# Designing a minibinder against FliS

The surface this binder covers on FliS, a flagellar secretion chaperone from Deferribacterales, is mostly helical, with hydrophobic side chains interspersed among charged and polar ones. The 67-residue minibinder meets it with two helices and their adjoining loops. All the complexes described here are computer models, and the binding outcomes are predictions drawn from them, not measurements.

Target sequence: MQSPYKNYIKQEVEGATKGKLVLLLYDGAIKFMRVSKKAIEENNIQEAHNNIMKAQNIIYELMSTLNMDVGYISRNLMRLYDFMIWQLIEANKEKSKEKVDSVINLMSSLREAWKEVVQKEEGSSKQEQEEGKSINFAG

Starting binder: VPKFKTVEEADRENFSDWSQEELKEFAKLLGKELIDQDAALLGPGSPSLRERLRRRVRRVFGDDDDQ

In silico complex, binder last:
Amino acid sequence: MQSPYKNYIKQEVEGATKGKLVLLLYDGAIKFMRVSKKAIEENNIQEAHNNIMKAQNIIYELMSTLNMDVGYISRNLMRLYDFMIWQLIEANKEKSKEKVDSVINLMSSLREAWKEVVQKEEGSSKQEQEEGKSINFAG
Amino acid sequence: VPKFKTVEEADRENFSDWSQEELKEFAKLLGKELIDQDAALLGPGSPSLRERLRRRVRRVFGDDDDQ
């Protein structure tokens, strides 16, 4: 039997809007970076590497989701994601928990913004879900 | 005090020269503009995009492997 937490995540993902999925990815990347910070402090080089790579893969996925036709906002979000990748590569080379922490701070700031976006989407999606079929985001 | 009032004014800047405080302020400004632009940044919810995101979230949190 799977843990209750895994079953909860399956239900959240099945019905989630794009914004909610992005928010969950931010949470995952931050979690991996926190684990890598601790691994660096403990001199566990393999675990630090593995968790930095997991965070990088999430950031690459986030980059691939951007609609570049939106203009300067998408370009600057892409630049910030690219900077985060760079910082994580350097953190991995140097085993620098300070550089990892810098990326955590940036992603946490963006996460707060995505939380606001999700709250707007869930207001709309909640209304649409209650009216009919499971269209997670009708926009 | 932030160096600029909008994300557009920062478009030419090089992030590597910025302090951590400047980067945090930029992320907050970018976040405010994200909220104003709404979901247009990700598009209207293409089924293939959402499914890719679901798969990644499942790998991160719960389904260690769909293989």

The binder's opening loop runs along FliS Y72, R75, N76 and R79. Its first helix lies against target residues including L77, L80, L110 and W114, while its second covers V13, L21, L24 and L25. Each round mutates the current lead, meaning the best design so far, beginning with this starting sequence.

Round 1. The K24→F variant is predicted to engage the target about as strongly as the starting design. K24, in the first helix, only grazes FliS L106 and S109, and the phenylalanine rests against FliS N105 instead. A ring beside that polar side chain apparently adds little, and the mutation is set aside.

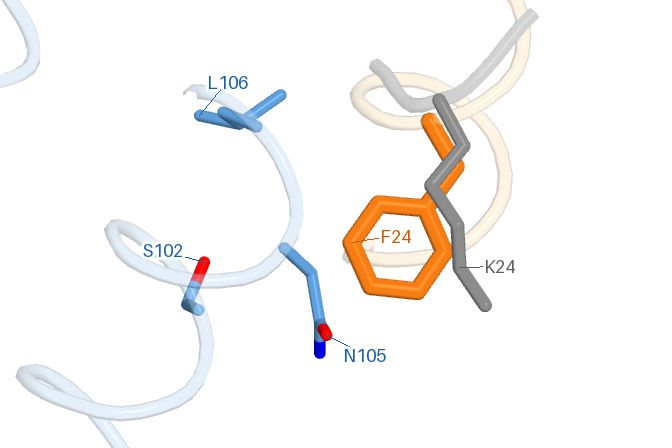
K24→F, with the old side chain in gray, the new one in orange and target residues S102, N105 and L106 in blue. The close-ups each come from a single predicted structure, whose polar contacts are dashed; the discussion ignores those that don't recur across predictions.

Round 2. The variant with K24→Q and D63→L looks like a better binder than the current lead in the model. Q24 sits against FliS N105 and hydrogen bonds to its backbone and to FliS S109. In the binder's tail, D63 has no lasting contact, whereas leucine lies against FliS K6, I9 and K10, where lysine stems can offer nonpolar surface. Either mutation could account for the gain, and both are carried forward.

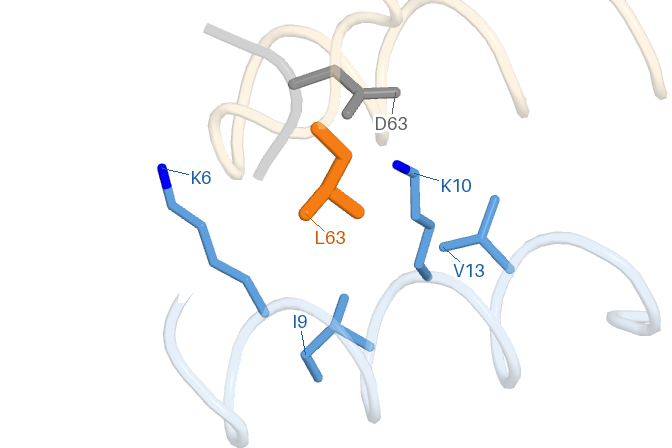
D63→L beside target K6, I9, K10 and V13.

Round 3. If N14→D and Q24→E go ahead, the current lead is expected to be roughly matched as a binder. Loop residue 14 goes from no stable contact to brushing FliS R79. Glutamate at 24 lacks the hydrogen bond to FliS S109, but still bonds to the target's N105 and also touches L106. The exchange may simply balance out, and neither mutation is kept.

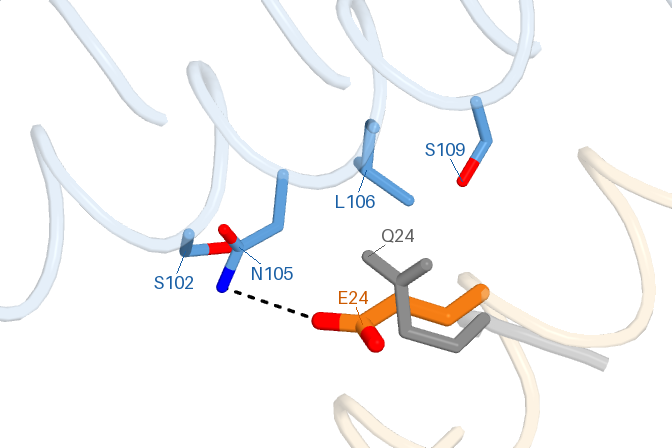
Q24→E beside target S102, N105, L106 and S109.

Round 4. Predicted affinity following L30→Y turns out far lower. L30, in the first helix, nestles against FliS N76 and L77. With tyrosine there, the binder cannot be placed reliably, so there are no new contacts to read. A likely explanation is that the large ring and its polar hydroxyl do not fit a space that suits leucine. L30 stays.

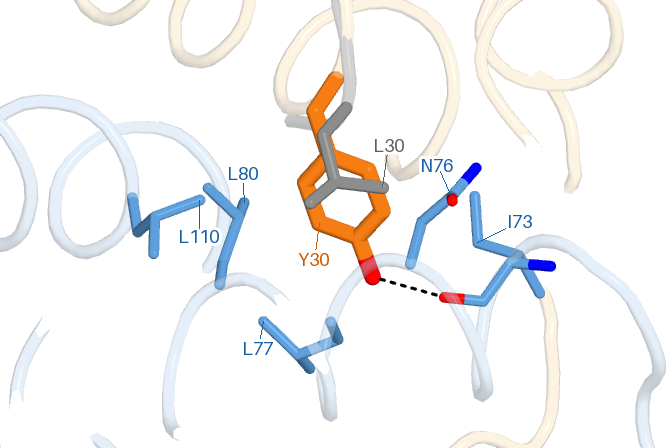
L30→Y among target I73, N76, L77, L80 and L110.

Round 5. F15→R and P44→N, and their computed consequence for complex formation: a loss. F15, in the opening loop, lies against FliS R79, L80 and F83. Arginine gives up that packing, makes only a backbone hydrogen bond to R79, and brings a positive charge near that positive target residue. Between the helices, position 44 loses a faint contact with FliS K18. The missing ring seems the likelier cause, though the mutations are not separated. Both are dropped.

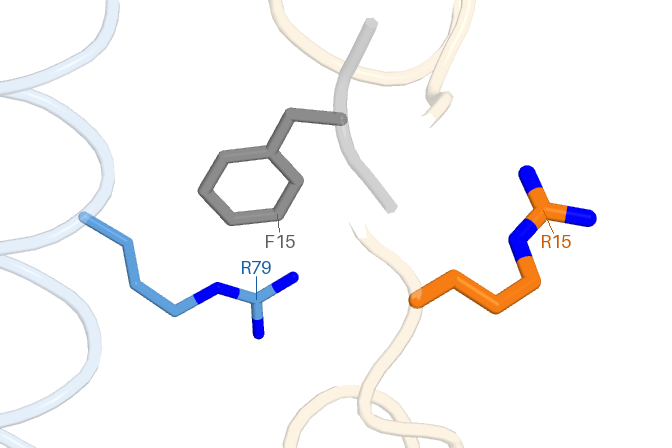
F15→R near target R79, with the old binder laid onto the new pose.

Round 6. The variant carrying F15→W and V57→M is predicted to engage FliS less strongly than the current lead. In the lead, F15 covers the patch around FliS F83, while V57, in the second helix, sits among the target's V13, L21, L24 and L25. The variant yields no trustworthy arrangement of the complex. Both replacements are hydrophobic but larger, so crowding at either site is plausible. The lead is unchanged.

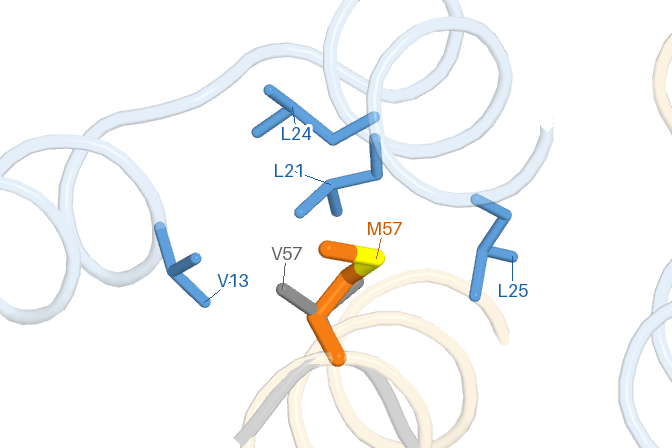
V57→M among target V13, L21, L24 and L25.

Round 7. With A39→D and L63→D, the modeled variant looks like neither a better nor a worse binder than the current lead. Position 39, late in the first helix, swaps a glancing contact with FliS E121 for one with FliS K18. Aspartate at 63 loses the leucine's packing and only skims FliS K6. This hints that the tail contact is dispensable, although A39→D could be masking a cost. The lead retains A39 and L63.

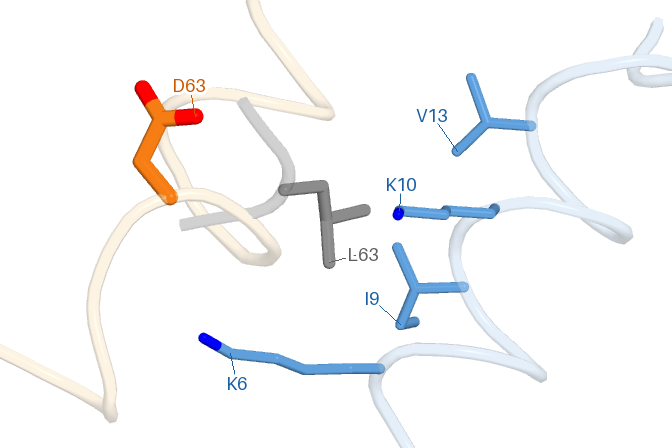
L63→D beside target K6, I9, K10 and V13.

Round 8. If F61→Y goes ahead, the prediction is that the current lead will be about equaled. F61, at the end of the second helix, touches FliS I9 and L24. Tyrosine keeps the L24 contact and hydrogen bonds to that residue's backbone, but no longer rests on I9. The new bond may just offset the lost packing, and the mutation is not adopted in this round.

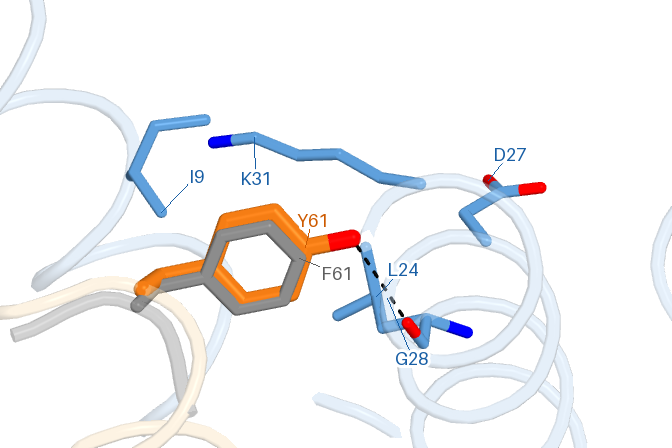
F61→Y with target I9, L24, D27, G28 and K31.

Round 9. Computed affinity following D38→Y turns out far higher. D38, in the first helix, hardly reaches FliS V117, whereas tyrosine spreads across FliS W114, V117 and E121. The ring probably covers hydrophobic surface that aspartate leaves open, and it removes a negative charge near the target's glutamate. Nearby, binder I35 gains packing against FliS K120, and binder D36 forms a salt bridge with the same lysine. This variant becomes the current lead.

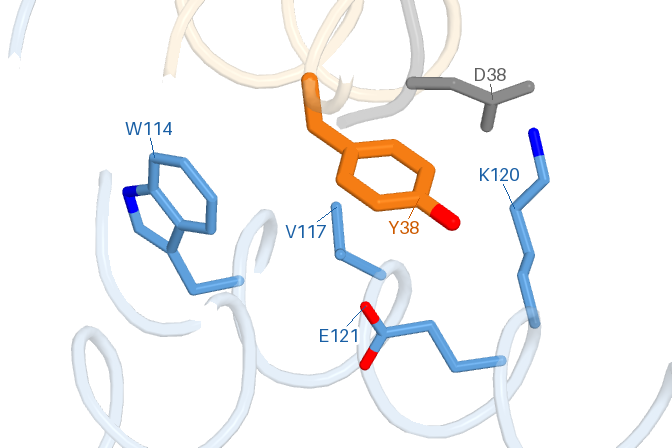
D38→Y with target W114, V117, K120 and E121.

Round 10. The predicted consequence of L42→M for complex formation is a loss. L42 closes the first helix, fitting against FliS K18, V22 and W114. Methionine still meets K18 and W114 and adds a backbone hydrogen bond to K18, but it loses V22. Leucine's branched shape seems to fill this spot better than a flexible, unbranched chain, so L42 remains.

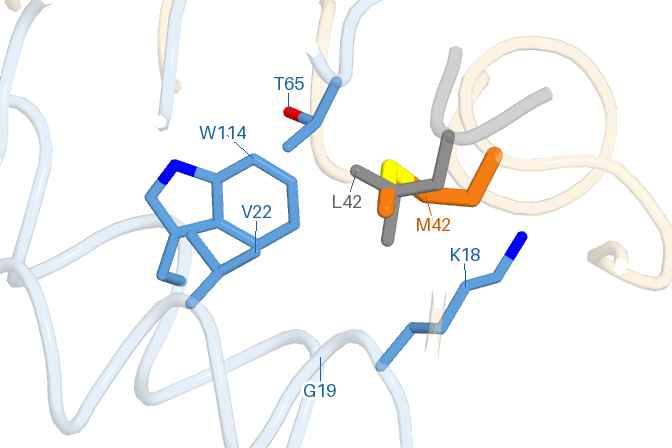
L42→M among target K18, G19, V22, T65 and W114.

Round 11. The K28→A variant is expected to engage the target about as strongly as the current lead. Lysine and alanine alike make only marginal contact with FliS S109 from this first-helix position, which suggests that the long, charged side chain does little for the interface. The lead keeps K28.

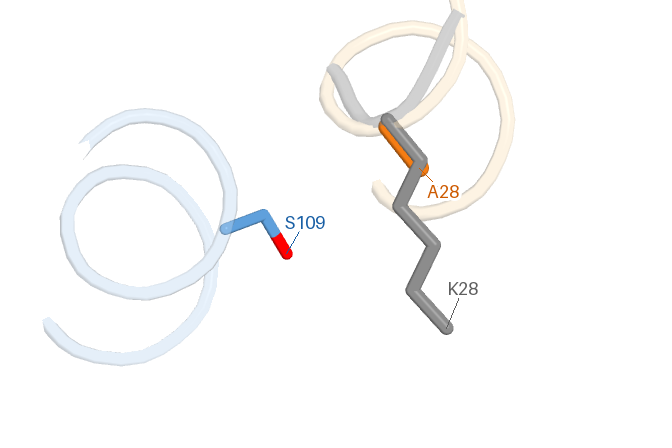
K28→A near target S109.

Round 12. The variant with F26→Y and D66→I looks, by prediction, like no better or worse a binder than the current lead. F26, in the first helix, leans on FliS N76, which tyrosine scarcely touches. In the tail, D66 lies near the like charge of FliS E14, while isoleucine settles against FliS Q2, K6 and K10. The two effects may cancel, or both may be small. Neither mutation is taken up.

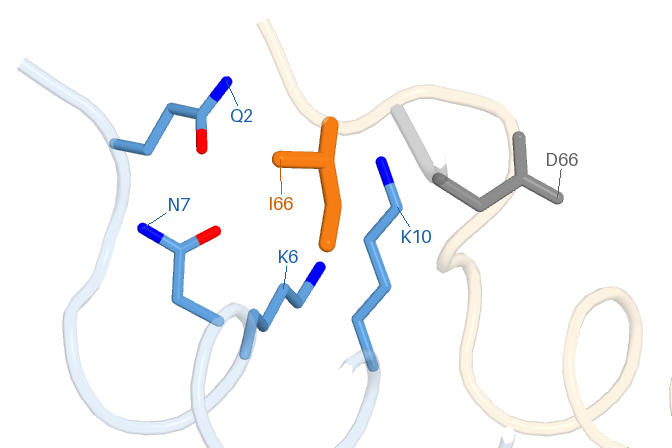
D66→I with target Q2, K6, N7 and K10, the old binder superimposed on the new pose.

Round 13. If R12→G and F61→Y go ahead, the current lead is predicted to be outperformed. In the opening loop, R12 grazes FliS R79, and glycine grazes both N76 and R79. Y61 again bonds to the backbone of FliS L24. Since F61→Y alone makes little difference in round 8, on an earlier lead, the gain may come from R12→G or from the pairing. The contacts do not explain it, though removing a positive charge near FliS R79 could help. Both mutations are carried forward.

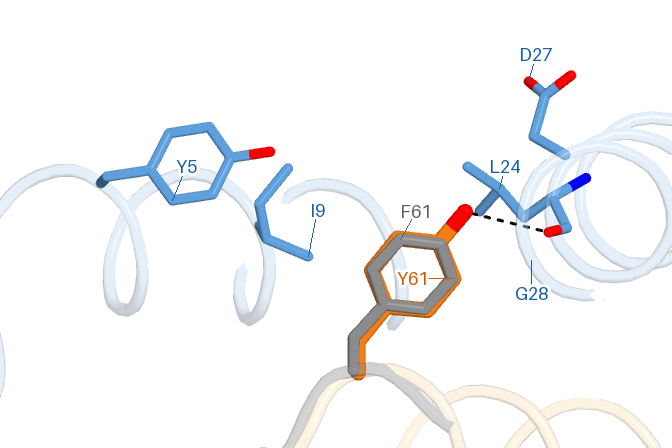
F61→Y with target Y5, I9, L24, D27 and G28.

Round 14. Modeled affinity following L42→N and R52→M turns out far lower. Polar asparagine surrenders the leucine's packing and barely reaches FliS K18. In the second helix, R52 forms a salt bridge with FliS E61 and a hydrogen bond to the backbone of FliS S64, and methionine replaces neither. Binder A40 and L41 also lose their backbone bonds to FliS N67, so the whole region around the turn appears to loosen. Either mutation could be responsible, and both are discarded.

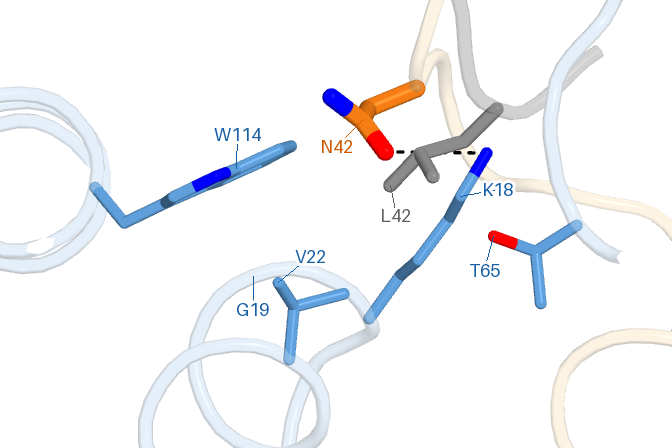
L42→N among target K18, G19, V22, T65 and W114.

Round 15. F26→L and A40→L, and their predicted consequence for complex formation: essentially no difference. Leucine at 26 loses the contact with FliS N76. Position 40, near the end of the first helix, keeps its hydrogen bond to FliS N67, presumably because a backbone bond asks little of the side chain. The lead stays as it is.

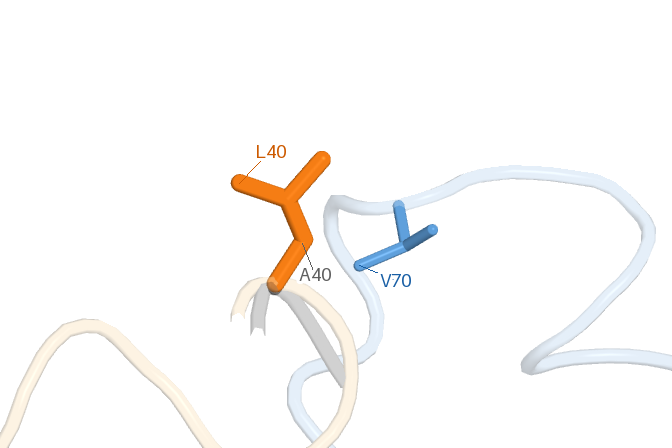
A40→L near target V70.

Round 16. The R56→E variant is computed to engage FliS about as strongly as the current lead. R56, in the second helix, lies against FliS L25 and E61 and forms a salt bridge with the latter. Glutamate preserves the packing but puts like charges side by side, while binder L53 gains a contact with FliS V22. Packing may matter more than charge at this position. R56 is retained.

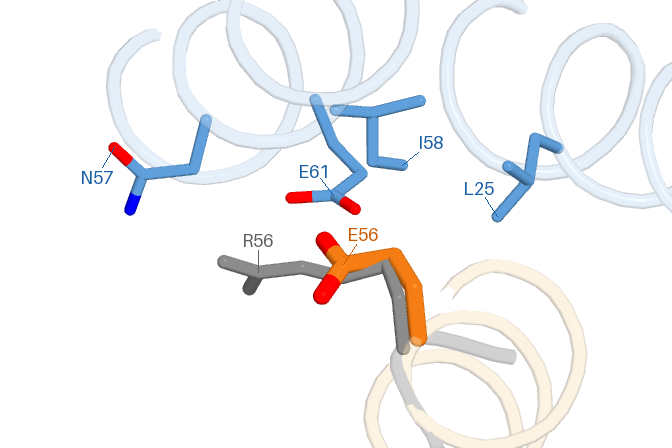
R56→E beside target L25, N57, I58 and E61.

The best design overall is the lead from round 13, which carries R12→G, K24→Q, D38→Y, F61→Y and D63→L. It is predicted to bind far better than the starting design, and its interface is modeled with confidence.

Final binder: VPKFKTVEEADGENFSDWSQEELQEFAKLLGKELIDQYAALLGPGSPSLRERLRRRVRRVYGLDDDQ

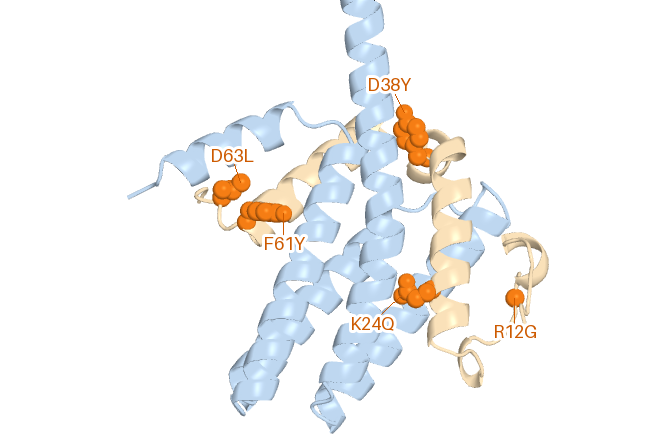
The whole final complex, with FliS in pale blue, the binder in pale orange and side chains that differ from the start as orange spheres.

So what does FliS want from a binder? The predictions favor well-fitted hydrophobic side chains along the first helix: tyrosine at 38 against FliS V117 and E121, leucine at 30 by FliS L77, and leucine at 42 against FliS K18, V22 and W114. Paired mutations give less direct support for keeping the binder's aromatic F15, compact V57 and salt-bridging R52. They also lean toward a hydrogen-bonding side chain at 24 alongside L63, and toward G12 alongside Y61.

Binder positions 26, 28, 40 and 56 appear to tolerate the replacements tried. The predictions argue against tyrosine at 30 and even a conservative methionine at 42. With less certainty about the individual cause, they also discourage extra bulk at 15 or 57, positive charge at 15, a polar residue at 42 and giving up the arginine at 52.